Side-chain replacements in a nanobody against the ICEBs1 excisionase

Target, the ICEBs1 excisionase from Listeria (possibly one domain of it): MFKDFLTIEDVGKVLGYGNSASQKAIADLNKELQAKGYRIVRGKINKKYFAERYFLNVSDIDKTISEVWENELQANA

Starting nanobody (VHH): QWQLVESGGGLVQAGGSLRLSCTASGFTISKYFMGWYRQTAGNEREWVAWIIGSGLTNYADSVKGRFTISRDNAKNTVYLQMNSLKPEDTAVYYCAAGEPYLGRPPEPDYWGQGTPVTVSS

Predicted structure:
């Protein structure tokens, strides 16, 4: 249903950043996760960690990045 | 220089409302995350609300449903609408801004001087 990891484009939509700034944000967060011993996916960021570190609600992130994917599902009632 | 100037604080009775304003100069607020913090005597500053470049917002649990952060990019101003005020909301309220690219969650880089809010019983 919703992603576990966010892409550069996803982060840009959520933060209002361009690709370069979004890539930097992802890289910095992944550096933190690696320092804590967690596995990372290059070029993506764990959504829950991103939400925690930016004081965001996961549900708001999901709405922002999934609007096209979820539009049909919300209307199926 | 870069400045944040708060206004709109004051004395209000419990159950009342106030709208705080924070006008920025020297930078464009739409490219920053903007927030409100508050501080009571003897305590650390407490996060209240914030809004990021995309327009997403979040709130501390203690104010959720009562406070609304918003912005007017044309006026370079961020607002905090405070409704259903309680005596525990009494504090000095600070506007704050954080730069993109810091690699940290919204940890403010810039602070206003603060505007006092007193909520009487």
């Amino acid at each position: 249903m919703f992603k576990d990891f966010l892409t550069i484009e996803d982060v840009g939509k959520v933060l209002g950043y361009g690709n370069s700034a979004s890539q930097k944000a992802i890289a910095d967060l992944n550096k933190e996760l690696q320092a804590k011993g967690y596995r990372i996916v290059r070029g993506k960021i764990n959504k829950k960690y991103f939400a925690e570190r930016y004081f965001l609600n996961v549900s708001d992130i999901d709405k922002t990045i999934s609007e096209v994917w979820e539009n049909e599902l919300q209307a199926n009632a | 220089q870069w400045q944040l100037v708060e206004s709109g604080g004051g004395l209000v009775q419990a159950g009342g409302s106030l709208r705080l304003s924070c006008t920025a100069s020297g930078f464009t607020i739409s490219k920053y995350f903007m927030g409100w913090y508050r501080q009571t005597a003897g305590n650390e500053r407490e996060w209240v609300a914030w809004i990021i470049g995309s327009g997403l917002t979040n709130y501390a649990d203690s104010v959720k449903g009562r406070f609304t952060i918003s912005r007017d990019n044309a006026k370079n101003t961020v607002y905090l609408q405070m409704n259903s005020l309680k005596p525990e909301d009494t504090a000095v309220y600070y506007c704050a801004a954080g730069e993109p690219y810091l690699g940290r969650p919204p940890e403010p880089d810039y602070w206003g001087q603060g505007t006092p809010v007193t909520v009487s019983s």

The site on the target spans helices and adjoining loops. It offers the hydrophobic side chains of Val14, Leu15, Tyr54, Phe55 and Leu56, a helical stretch from Ser20 to Lys24, and charges at Glu32, Arg53 and Asp60. The starting binder meets it with CDR2, CDR3 and framework Trp47. Numbering is sequential along each chain and follows no antibody scheme. Nothing here has been assayed: all structures and effects on binding are a model's predictions.

Round 1. Relative to the starting design, a binder with Ser54→Thr, Tyr101→Leu and Arg104→Glu probably binds worse. The variant cannot be placed reliably, so its contacts are unknown. Binder Arg104 forms a salt bridge with target Glu32, and glutamate plausibly turns that attraction into repulsion, though the three replacements cannot be separated. The starting design remains the incumbent, the best so far and the basis of the next round.

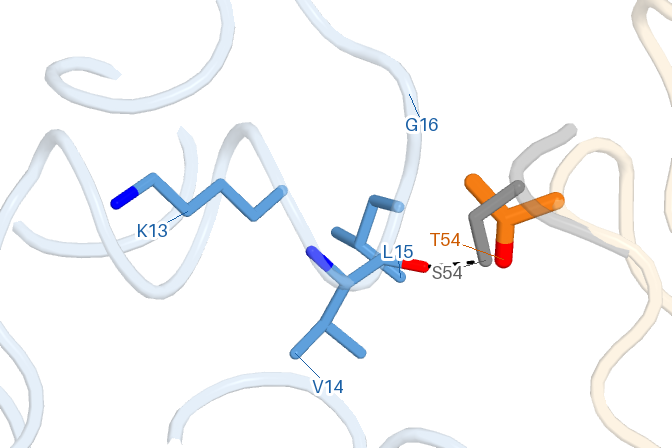
Binder Ser54→Thr, with the old side chain gray, the new one orange and target Lys13, Val14, Leu15 and Gly16 blue. These views use one predicted model apiece and draw its polar contacts as dashes; the text follows the consensus of the predictions, so the two can differ.

Round 2. The variant with Ser54→Thr and Gly103→Ala behaves in the model as an improved binder. In CDR2, threonine keeps serine's packing on target Val14 and the hydrogen bond to its backbone, and with an extra methyl group also reaches target Leu15. In CDR3, glycine only grazes target Asp28, whereas alanine rests against Ala21 and Lys24. Either gain could matter, and both replacements enter the incumbent.

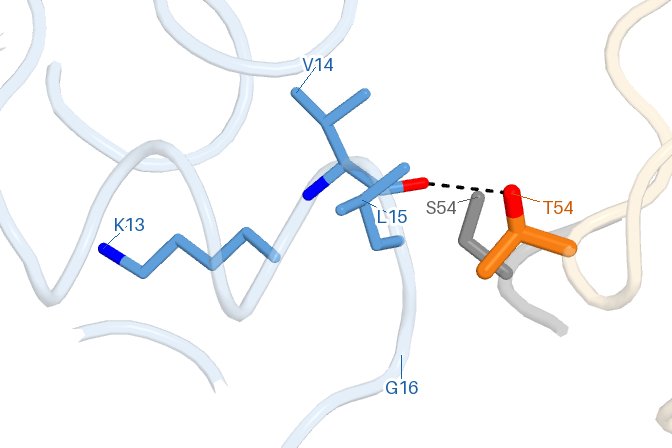
Binder Ser54→Thr beside target Lys13 through Gly16.

Round 3. As far as binding the target goes, Tyr101→Lys is predicted to be strongly detrimental. This CDR3 tyrosine has no steady target contact in the incumbent, and the variant yields no dependable complex, so the contacts do not explain the loss. The incumbent stands.

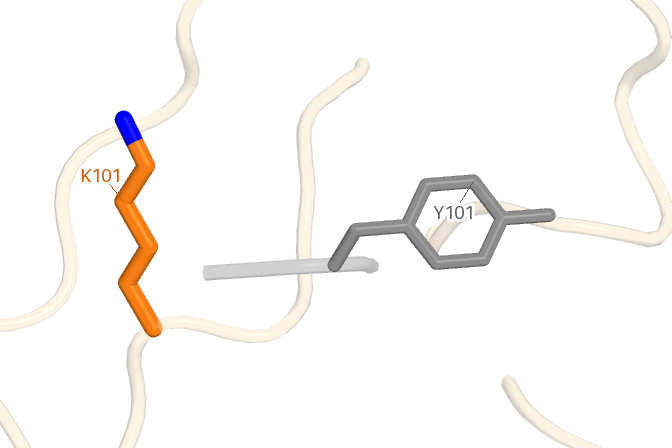
Binder Tyr101→Lys, with the variant laid onto the earlier design's pose and no target residue close enough to draw.

Round 4. If Trp50→Ile, Ile52→Val and Pro106→Asp are engineered into the binder, the target is expected to find it a tighter partner. In CDR2, isoleucine still lies against target Phe55, while position 52 shifts from target Leu56 to Leu15, and binder Gly53 gains a backbone-to-backbone hydrogen bond with that same Leu15. In CDR3, aspartate gives up proline's contact with target Tyr54, keeps Phe55 and forms a salt bridge with Arg53. Binder Ala103 loses its packing. Charge pairing and a closer backbone fit are plausible contributors, and all three replacements are carried forward.

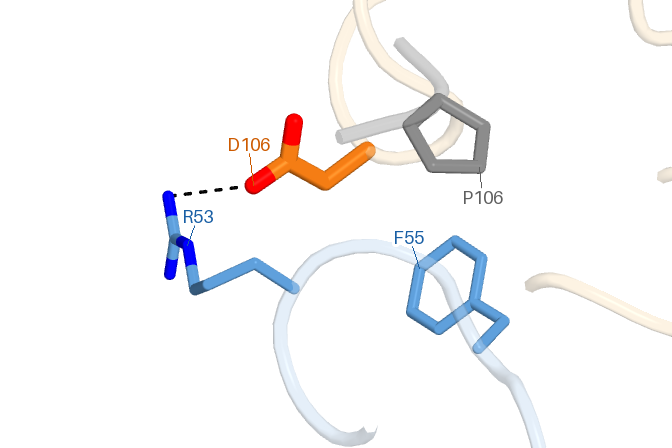
Binder Pro106→Asp beside target Arg53 and Phe55, with the old binder laid onto the new pose.

Round 5. Relative to the incumbent, Val52→Trp with Asn58→Ala is predicted to bind far worse. Tryptophan adds contacts with target Tyr54 and Leu56, but the backbone bond between binder Gly53 and target Leu15 disappears. Alanine loses asparagine's hydrogen bond to the backbone of target Phe55 and most of its packing. The added bulk apparently fails to repay the lost bonds, and neither replacement is kept.

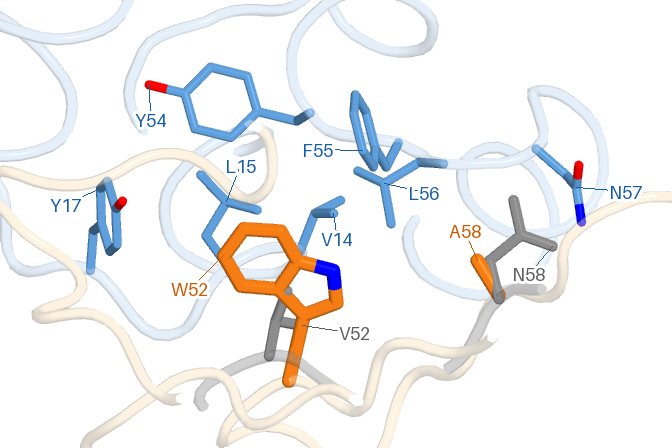
Binder Val52→Trp and Asn58→Ala among target residues including Leu15, Tyr54, Phe55 and Leu56.

Round 6. Variant Pro105→Met is modelled as a severely compromised binder. Methionine lies against target Tyr54 and Phe55 just as proline does, but contacts shift elsewhere: some appear, while binder Tyr101 loses its packing on target Ser20 and its bond to the Ala21 backbone. Proline's ring may be holding CDR3 in a useful shape, and it stays.

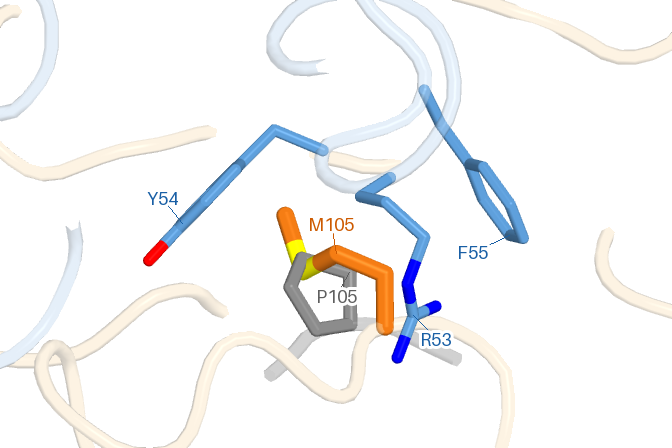
Binder Pro105→Met beside target Arg53, Tyr54 and Phe55.

Round 7. For predicted binding, the pair Thr54→Ser and Asp106→Pro is highly detrimental. Both restore starting residues. Serine still bonds to the backbone of target Val14 but no longer touches Leu15, and proline keeps target Phe55 but cannot pair with Arg53. The share of each in the loss is unresolved, and the incumbent is unchanged.

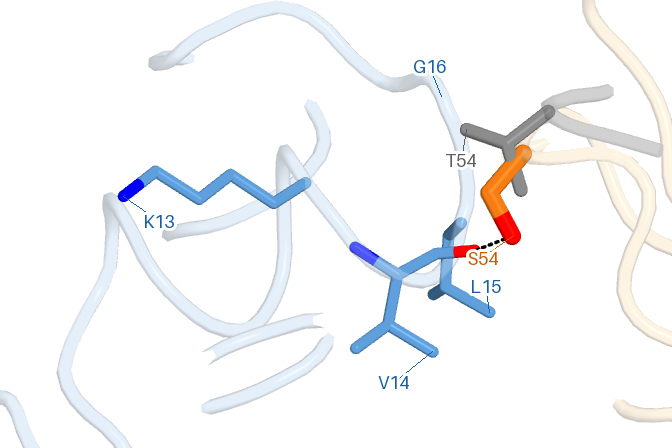
Binder Thr54→Ser beside target Lys13 through Gly16.

Round 8. With Asn58→Val and Tyr101→Ser built in, the target is expected to find the binder a much looser partner. No trustworthy structure emerges. Valine's side chain cannot make asparagine's hydrogen bond to the backbone of target Phe55, and serine is probably too small to cover target Ser20, Ala21 and Lys24 as the incumbent's tyrosine now does. Either could be responsible, and both are dropped.

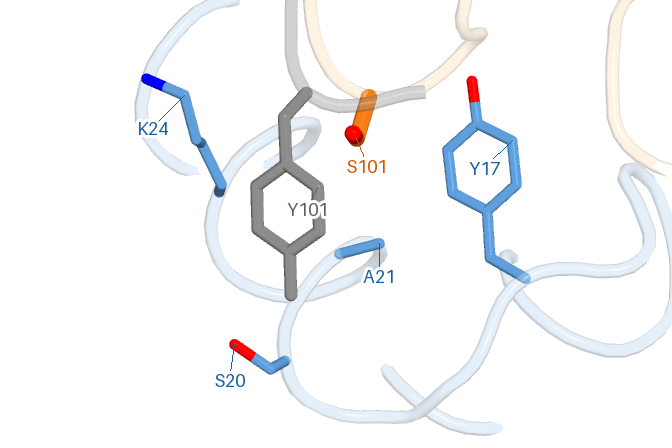
Binder Tyr101→Ser beside target Tyr17, Ser20, Ala21 and Lys24.

Round 9. Compared with the incumbent, Asp106→Pro alone is predicted to bind far worse. Proline touches target Arg53 and Phe55, but the salt bridge is gone, as are binder Tyr101's hydrogen bonds to target Ala21 and Lys24. This isolates the value of the aspartate, which stays, and suggests that an opposite charge suits target Arg53 better than packing alone.

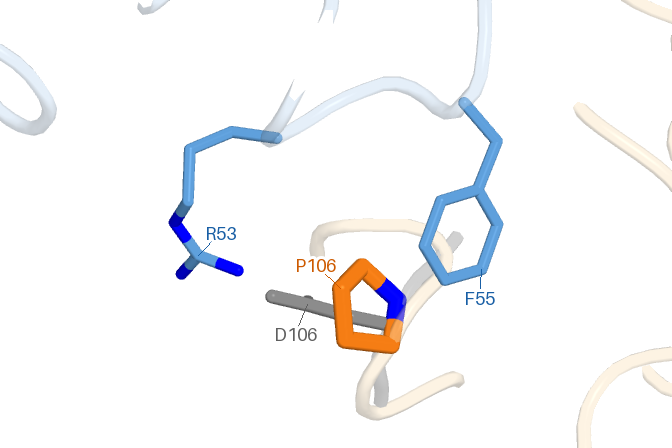
Binder Asp106→Pro beside target Arg53 and Phe55.

Round 10. Variant Ile50→Tyr behaves in the model as a badly compromised binder. Isoleucine sits against target Phe55, while the variant finds no convincing placement. Size alone is an incomplete explanation, since earlier designs accommodate tryptophan here. Isoleucine is retained.

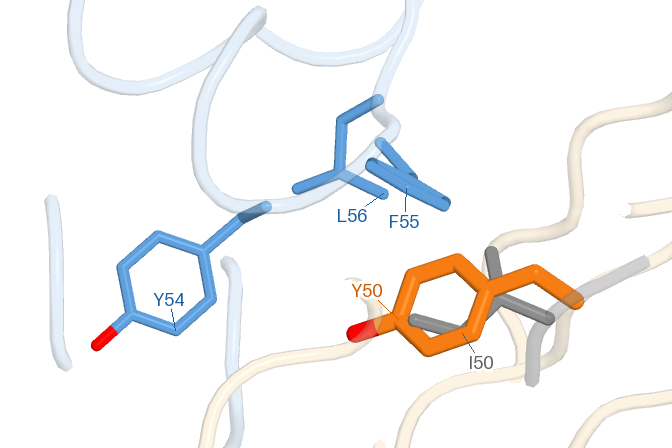
Binder Ile50→Tyr beside target Tyr54, Phe55 and Leu56.

Round 11. As far as computed binding goes, the combination of Ile50→Trp, Thr54→Gly and Asp106→Pro is strongly detrimental. The new contacts cannot be read with confidence. Glycine removes the side chain that engages target Val14 and Leu15, and proline at 106 is already costly alone, so little can be concluded about the tryptophan. None is kept.

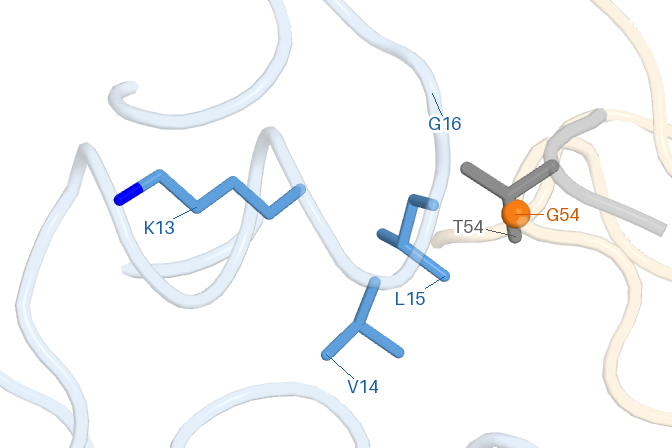
Binder Thr54→Gly beside target Lys13 through Gly16.

Round 12. If Leu56→Asp, Pro105→Leu and Asp106→Ser are introduced, the binder is expected to become a far looser partner. Its position on the target is uncertain. Binder Leu56 lies against target Leu56 and Asp60 in the incumbent, so aspartate would probably face a hydrophobic side chain and a like charge. The other replacements remove a proline ring and the acidic partner of target Arg53. All three are discarded.

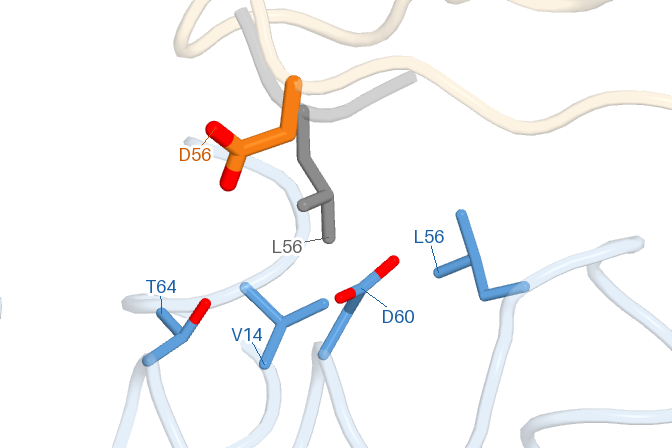
Binder Leu56→Asp beside target Val14, Leu56, Asp60 and Thr64, with the variant laid onto the earlier design's pose.

Round 13. Relative to the incumbent, Tyr101→Lys is predicted to bind better. Lysine's long chain preserves the packing on target Ser20, Ala21 and Lys24, and its backbone still bonds to Lys24. It trades tyrosine's hydrogen bond to the Ala21 backbone for one to Ser20, which may account for the gain. The same replacement fares far worse in round 3, so its value appears to depend on the round 4 changes, after which position 101 lies against this helix. Lysine enters the incumbent.

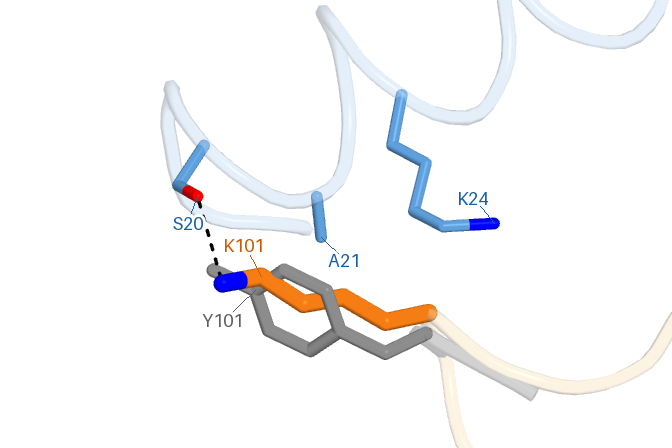
Binder Tyr101→Lys beside target Ser20, Ala21 and Lys24.

Round 14. Variant Pro105→Ser is modelled as a greatly weakened binder. Serine keeps target Tyr54 and gains a hydrogen bond to the Arg53 backbone, but leaves Phe55, and binder Lys101 loses its hold on target Ser20. As with methionine, the disturbance spreads along CDR3, supporting a shaping role for the proline, which stays.

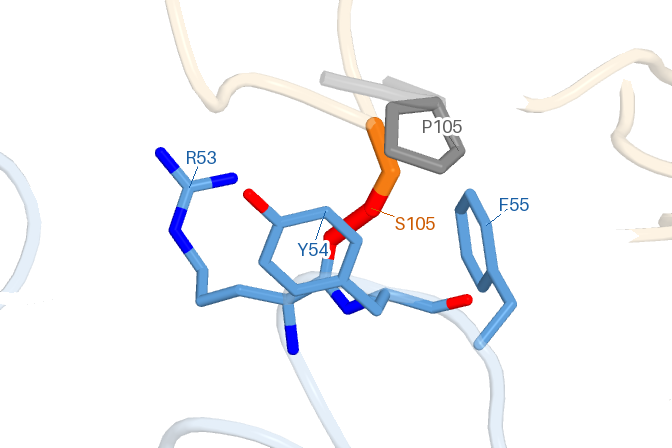
Binder Pro105→Ser beside target Arg53, Tyr54 and Phe55.

Round 15. In terms of predicted binding, Thr57→His with Arg104→Asp is very detrimental. Binder position 57 only brushes target Asp60 with either side chain. Arginine at 104 lies against target Leu29 and Tyr54 and pairs with Glu32, whereas aspartate makes no lasting contact, even though it removes a like charge from near target Arg53. Losing arginine is the likelier cause, though it is not isolated. The incumbent stands.

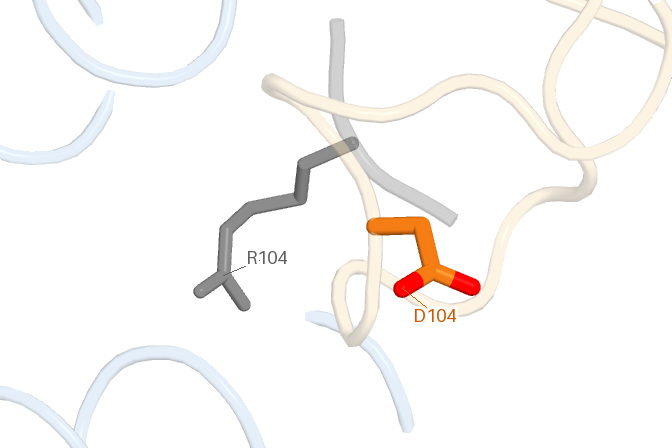
Binder Arg104→Asp, with the old binder laid onto the new pose and no target residue close enough to draw.

Round 16. If Thr54→Gln is engineered in, the target is expected to find the binder a much looser partner. Threonine bonds to the backbone of target Val14 and nestles against Val14 and Leu15, while glutamine holds no steady contact. The longer, more flexible side chain seems ill suited to this close approach, and new contacts at binder Val52 and Asn58 do not compensate. Threonine stays.

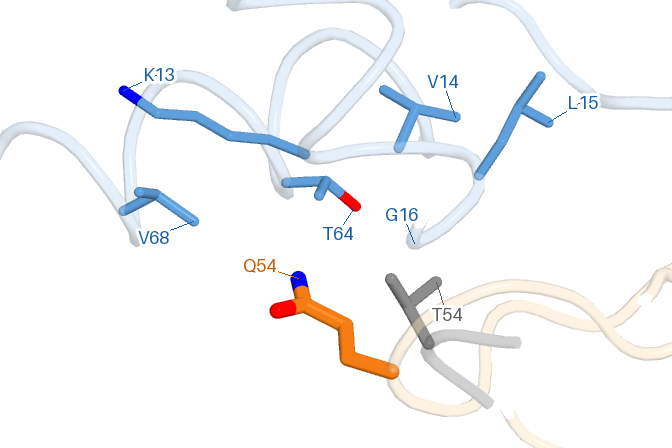
Binder Thr54→Gln beside target Lys13 through Gly16, Thr64 and Val68.

The best design overall is the incumbent from round 13, carrying Trp50→Ile, Ile52→Val, Ser54→Thr, Tyr101→Lys, Gly103→Ala and Pro106→Asp. It is predicted to bind far better than the start, and its interface is modelled with confidence.

Final sequence: QWQLVESGGGLVQAGGSLRLSCTASGFTISKYFMGWYRQTAGNEREWVAIIVGTGLTNYADSVKGRFTISRDNAKNTVYLQMNSLKPEDTAVYYCAAGEPKLARPDEPDYWGQGTPVTVSS

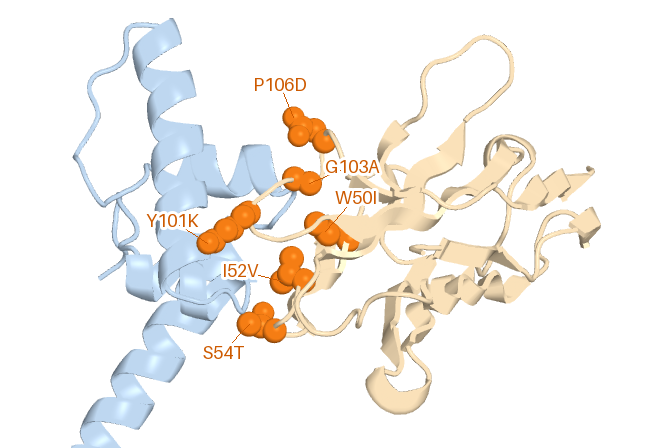
The whole final complex, with the target pale blue, the binder pale orange and side chains that differ from the start as orange spheres.

The predictions favor a binder that surrounds target Phe55, here with Trp47, Ile50, Asn58, Pro105 and Asp106. In CDR2 they favor compact hydrophobic side chains at 50 and 52, adopted only as part of a group, along with hydrogen bonds to the target's backbone: from binder Gly53 to Leu15, from Thr54 to Val14 and from Asn58 to Phe55. In CDR3 they favor proline at 105, arginine at 104 facing target Glu32 and aspartate at 106 facing target Arg53. Lysine at 101 suits the target helix around Ser20 once binder Ile50, Val52 and Asp106 are in place.

The single replacements argue against tyrosine at binder position 50, glutamine at 54, methionine or serine at 105, and proline at 106. With less certainty, the combined ones argue against an acid at 56 or 104, tryptophan at 52 and giving up Asn58. In these models, extra contacts seldom make up for a lost salt bridge or backbone hydrogen bond.